The site on this target, a DUF4352 domain-containing protein from Peribacillus, poses a mixed chemical problem. A binder has to cover exposed hydrophobic side chains, many of them aromatic, while accommodating the acidic residues right beside them. The binder here is a 118-residue nanobody. All structures and binding effects described below come from computation, and none has been measured.

Target sequence: MNETLNVGLIEVNIKEMKVMHATPDYSMIDFFHGYTHDEDFDIVKVNVEIKNNSDKKIKFSPVAFLETDRGEHLTWEDEIYLEELTGEIEGNSSKSGNIGFILNDGNIKGISVMSSDAVNDEGKVLAKGKSAEVAF

Starting nanobody: QVQLQESGGGLVQPGGSLRLSCIASGRTSRIFLMGWFRQVPGKERTFVSGIAGRKDSPYYVNSVKGRFTISRDRAKNTVYLQMNSLKPEDTAVYYCAAAVSVEKDPYWGQGTQVTVSS

Residues are numbered sequentially along each chain, without an antibody numbering scheme. At the start, the nanobody's framework and CDR loops surround the target's helical Met28, Phe31 and Phe32. CDR2 also reaches target Tyr35 and Trp76, CDR1 the acidic loop around Glu83, and CDR3 the strand residues Met20, Phe41 and Ile43.

## Mutant 1: position 29

Changing Ser29 to Tyr in CDR1 is predicted to strengthen binding. The serine only grazes target Leu82 and Glu84, whereas the ring rests against Glu84. That added surface may outweigh the packing lost between binder Arg30 and target Glu83. Tyr29 is carried forward.

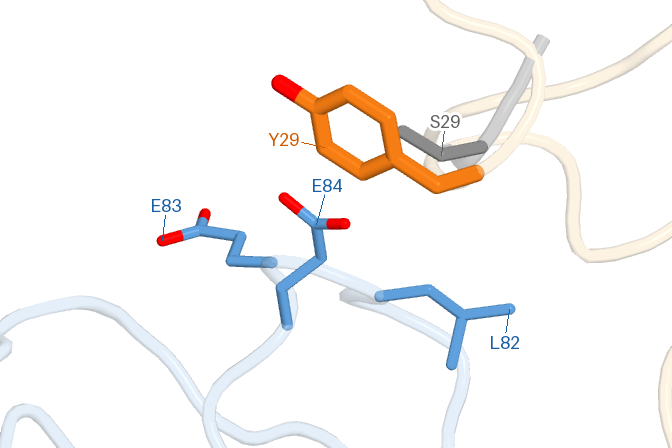
Ser29 to Tyr near target Leu82, Glu83 and Glu84, with the old side chain gray, the new one orange and target residues blue. These views use one predicted model apiece and draw its polar contacts as dashes; the discussion ignores those that don't recur across predictions.

## Mutant 2: position 52

Ala52 to Pro in CDR2 leaves computed binding about the same. Both residues lie against target Tyr35. Binder Leu33 gains contact with that ring, while binder Glu103 loses its salt bridge to target Lys45 and its packing on Tyr81. The mutation is not kept.

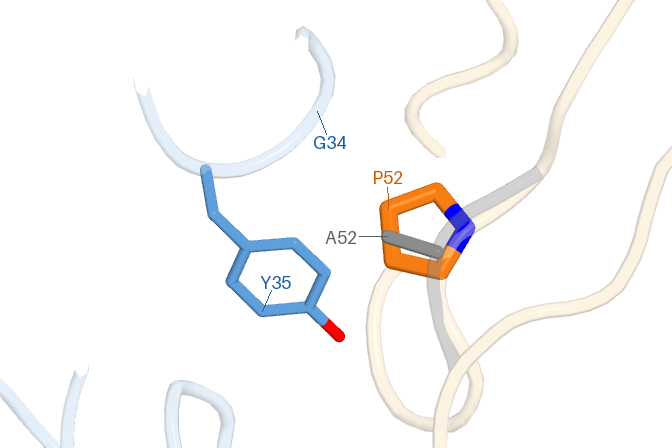
Ala52 to Pro beside target Gly34 and Tyr35.

## Mutant 3: position 32

With binder Phe32 to Met in CDR1, computed binding drops sharply. Methionine retains the backbone hydrogen bond to target Tyr35, still packs on Tyr35 and Ile80, and adds Tyr81, but it loses target Phe32 and Leu82. A flexible chain probably fills this hydrophobic patch less well than a flat ring. Phenylalanine stays.

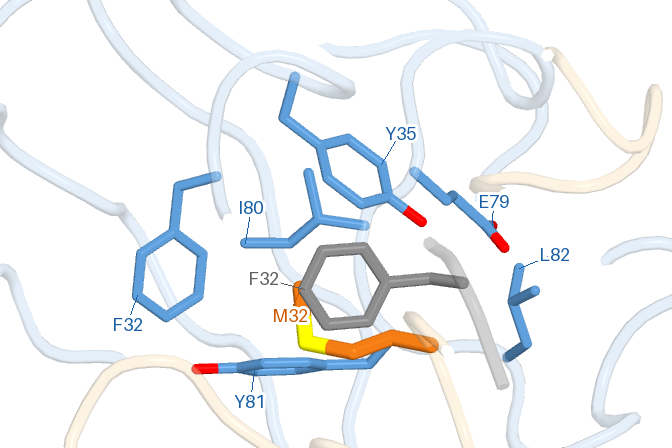
Binder Phe32 to Met among target Phe32, Tyr35, Ile80, Tyr81 and Leu82.

## Mutant 4: positions 52 and 103

Ala52 to Pro together with Glu103 to Tyr in CDR3 raises computed binding. The glutamate pairs with target Lys45 and hydrogen bonds to Tyr81. Tyrosine instead spreads across target Met20, His21, Ala22 and Ile43, and hydrogen bonds to the His21 backbone. Since Pro52 alone makes little difference, Tyr103 is the likely source of the gain. Both mutations enter the best design so far.

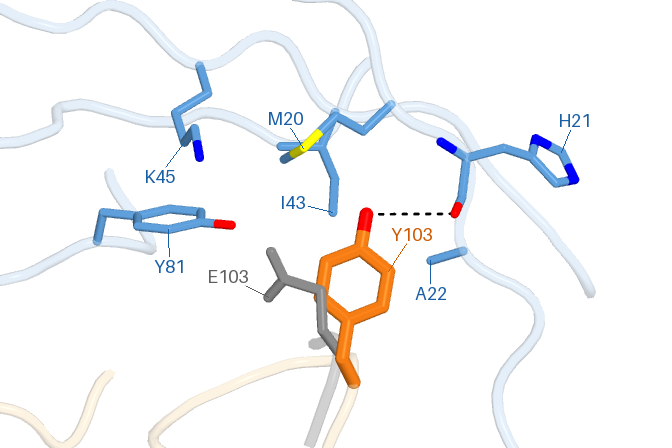
Glu103 to Tyr with target Met20, His21, Ala22, Ile43, Lys45 and Tyr81.

## Mutant 5: positions 33, 54 and 100

Combining Leu33 to Trp, Arg54 to Met and Val100 to Ala is predicted to weaken binding greatly, and no reliable complex emerges. In the best design so far, Leu33 sits against target Phe31, Phe32 and Tyr35, Arg54 forms a salt bridge with target Glu79, and Val100 merely brushes target Ile80. Crowding at 33 or the lost charge at 54 could be responsible. None of the three is kept.

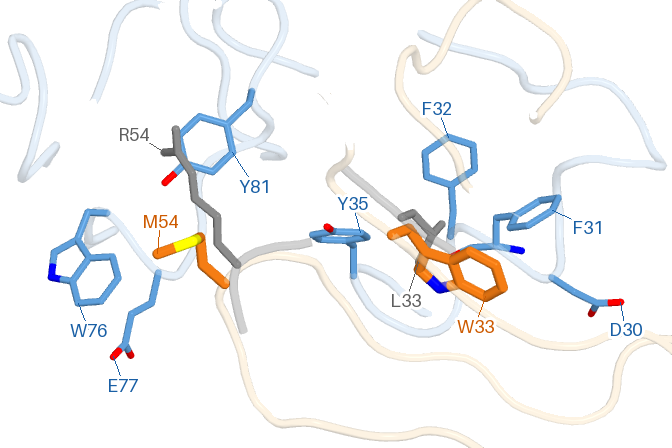
Arg54 to Met and Leu33 to Trp near target Phe31, Phe32, Tyr35, Trp76 and Glu77.

## Mutant 6: position 35

Computed binding falls steeply when Gly35 in CDR1 changes to Met, and the placement of the nanobody becomes uncertain. The glycine lies just within reach of target Phe31. Having no side chain, it probably leaves room for that ring, which methionine would take away. Glycine remains.

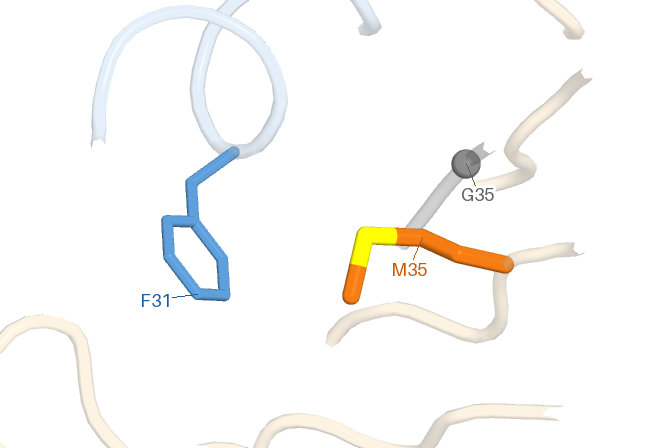
Gly35 to Met next to target Phe31.

## Mutant 7: positions 30, 54 and 103

Arg30 to Tyr, Arg54 to His and Tyr103 to Leu are together predicted to weaken binding. Tyr30 gains packing on target Glu83. His54 still touches target Trp76, Glu77 and Leu82, but lacks arginine's Glu79 salt bridge and its hydrogen bond to the Trp76 backbone. Leu103 holds only target Ala22 and Ile43. Either loss could explain the decline, and the set is dropped.

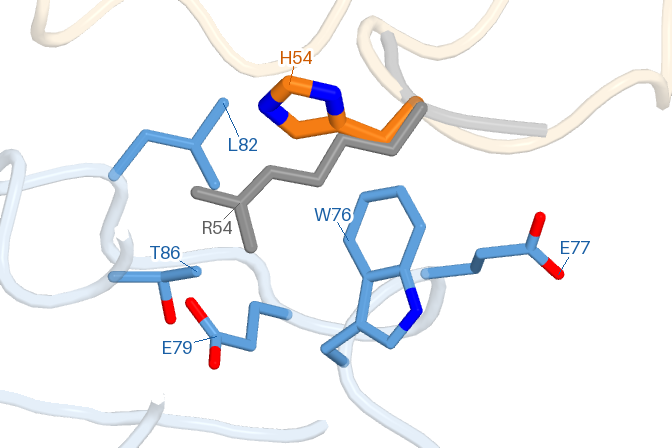
Arg54 to His near target Trp76, Glu77, Glu79 and Leu82.

## Mutant 8: position 59

On changing Tyr59 to Leu in CDR2, computed binding goes down. Tyrosine packs along target Phe31, His33 and Gly34 and hydrogen bonds to the backbone of Phe31 and Gly34. Leucine touches only His33, and binder Tyr103 also loses its hydrogen bond to target His21. This helix seems to suit a longer side chain with a polar tip, so Tyr59 stays.

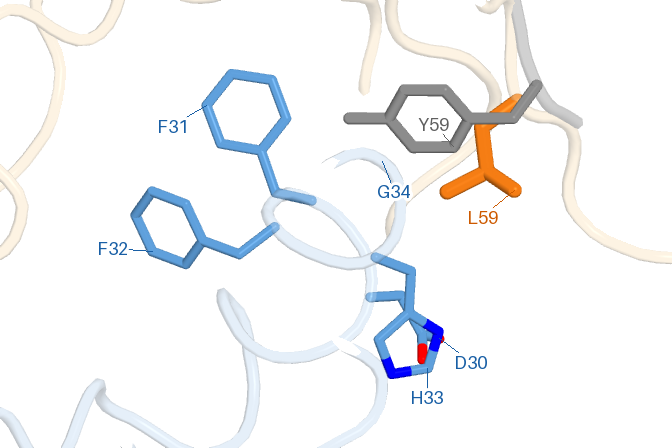
Tyr59 to Leu along target Phe31, His33 and Gly34.

## Mutant 9: position 33

Leu33 to Phe in CDR1 brings a large fall in computed binding. Of leucine's three target partners, Phe31, Phe32 and Tyr35, the ring keeps only Phe31. Despite a few gains elsewhere, binder Phe37 loses target Met28, and binder Phe47 and Tyr59 lose target Phe31. The extra bulk appears to unseat the helix. Leucine is retained.

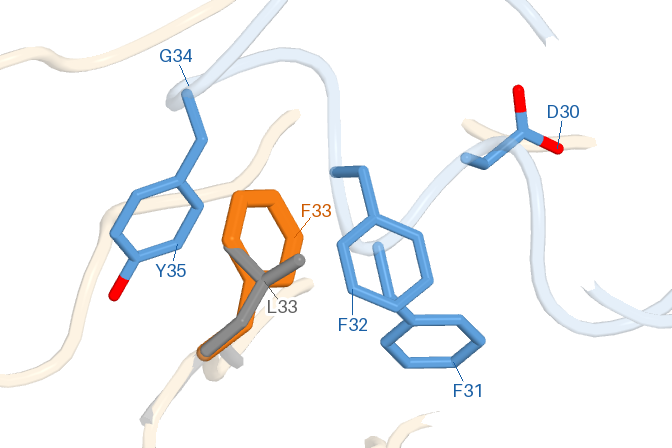
Leu33 to Phe against target Phe31, Phe32 and Tyr35.

## Mutant 10: positions 29, 33 and 102

A mutant carrying Tyr29 to Ile, Leu33 to Phe and Val102 to Ile is predicted to bind much more weakly. Ile29 maintains contact with target Glu84, while Ile102 keeps target Phe32 and Ile43 but loses Phe41. Phe33 again touches only target Phe31. Because Phe33 causes a large drop alone, little can be concluded about either isoleucine. All three are discarded.

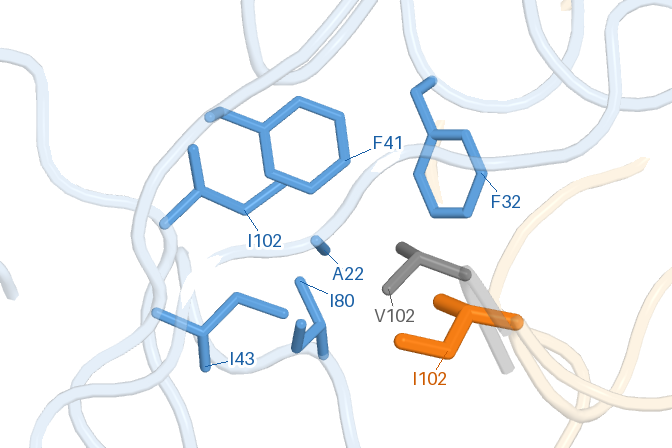
Binder Val102 to Ile near target Phe32, Phe41 and Ile43.

## Mutant 11: positions 32 and 59

Pairing binder Phe32 to Tyr with Tyr59 to Leu sends computed binding far down, with no dependable binding mode. Leu59 alone costs less, which suggests that Tyr32 adds to the damage. Its hydroxyl may fit poorly where phenylalanine meets target Phe32, Tyr35, Ile80 and Leu82. Neither mutation is adopted.

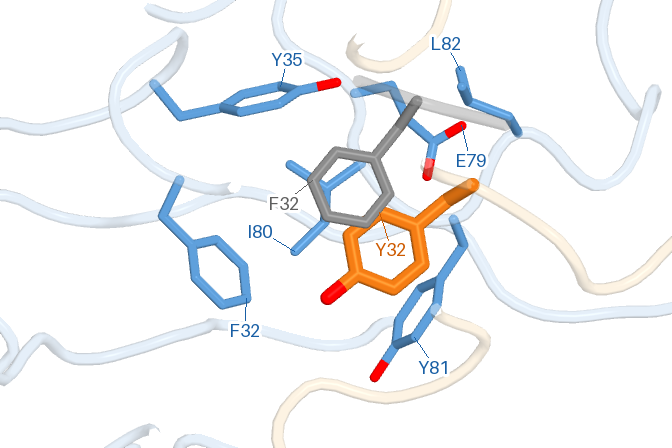
Binder Phe32 to Tyr among target Phe32, Tyr35, Ile80 and Leu82.

## Mutant 12: positions 32, 59 and 103

Binder Phe32 to Gly, Tyr59 to Gln and Tyr103 to Val jointly weaken predicted binding severely. The complex is too uncertain for new contacts to be read. Three rings disappear at once, from the target's Ile80 patch, Phe31 helix and His21 strand, so their shares cannot be separated. The best design so far is unchanged.

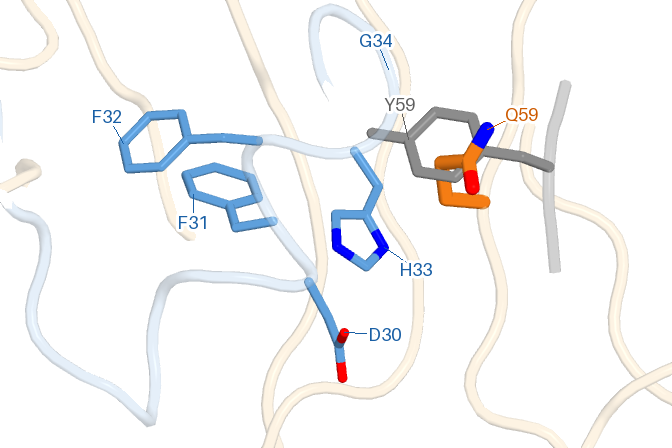
Tyr59 to Gln beside target Phe31, His33 and Gly34.

## Mutant 13: position 103

By itself, Tyr103 to Val is predicted to weaken binding. Valine makes no lasting contact with the target, giving up the packing on Met20, His21, Ala22 and Ile43 and the backbone hydrogen bond. It is presumably too short to reach these strands, and Tyr103 is kept.

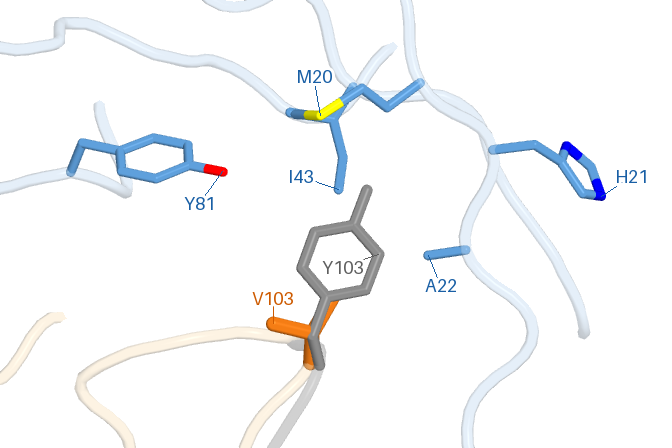
Tyr103 to Val facing target Met20, His21, Ala22 and Ile43.

## Mutant 14: positions 29, 34 and 53

With Tyr29 to Ser, Met34 to Tyr and Gly53 to Glu, computed binding goes up. Ser29 now packs on target Glu84 as the tyrosine did, and Tyr34, like methionine, only skims target Phe31. Glu53 reaches target Leu82, where glycine had just a faint contact with Tyr35.

Binder Arg30 regains target Glu83, and binder Pro52 and Ser57 engage target Gly34, while binder Tyr59 lets go of Phe31 and Gly34. The contacts do not single out one cause. All three mutations are carried forward.

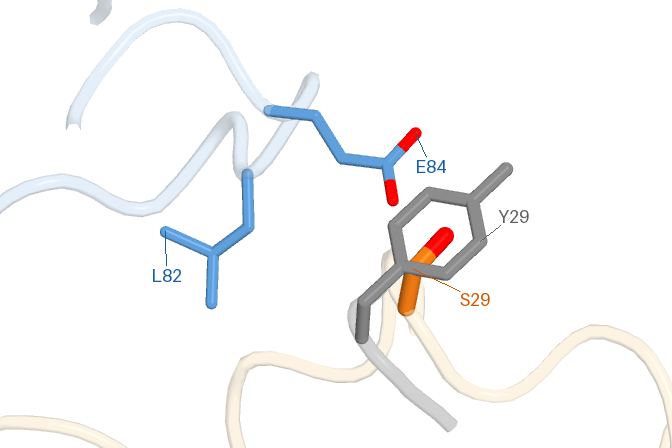
Tyr29 to Ser near target Leu82 and Glu84.

## Mutant 15: positions 54 and 102

Arg54 to Asn plus Val102 to Phe lowers computed binding drastically and leaves no trustworthy pose. Asparagine lacks the charge and reach that pair arginine with target Glu79. Phenylalanine may overfill valine's place against target Phe32, Phe41 and Ile43. Either could be responsible, and neither is kept.

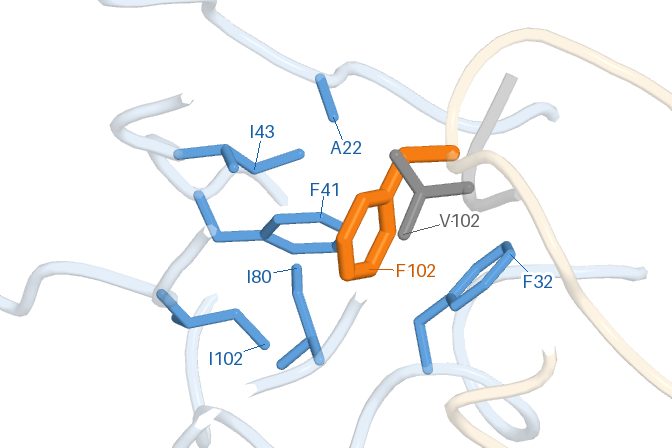
Binder Val102 to Phe near target Phe32, Phe41 and Ile43.

## What this target wants

The best design overall is mutant 14, predicted to bind far more strongly than the starting nanobody and with a confidently modelled interface. It differs from the start by Met34 to Tyr, Ala52 to Pro, Gly53 to Glu and Glu103 to Tyr.

Final sequence: QVQLQESGGGLVQPGGSLRLSCIASGRTSRIFLYGWFRQVPGKERTFVSGIPERKDSPYYVNSVKGRFTISRDRAKNTVYLQMNSLKPEDTAVYYCAAAVSVYKDPYWGQGTQVTVSS

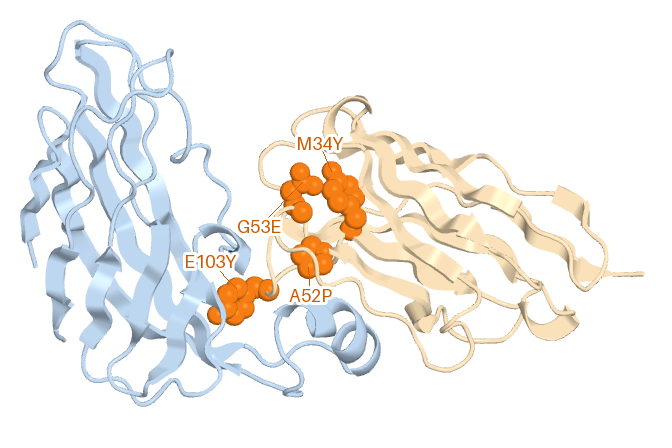
The whole final complex, with the target pale blue, the binder pale orange and side chains that differ from the start as orange spheres.

The predictions favor a closely fitted hydrophobic center: binder Phe32 against target Phe32, Tyr35, Ile80 and Leu82, with Leu33 and Gly35 leaving room for the Phe31 helix. Binder Phe37, Phe47, Pro106 and Trp108 complete the cover over target Met28 and Phe31.

Around that center, they favor tyrosines that both pack and hydrogen bond, at binder position 103 on the His21 strand and at 59 near target His33. Binder Arg54, paired with target Glu79, and the compact Val102 also look worth keeping, although they are only changed in combinations. Position 29 can work with serine or tyrosine, depending on the accompanying mutations.

The changes to avoid, by these predictions, are added bulk at binder positions 33 and 35, a flexible or more polar replacement for Phe32, and shorter aliphatic side chains at 59 and 103.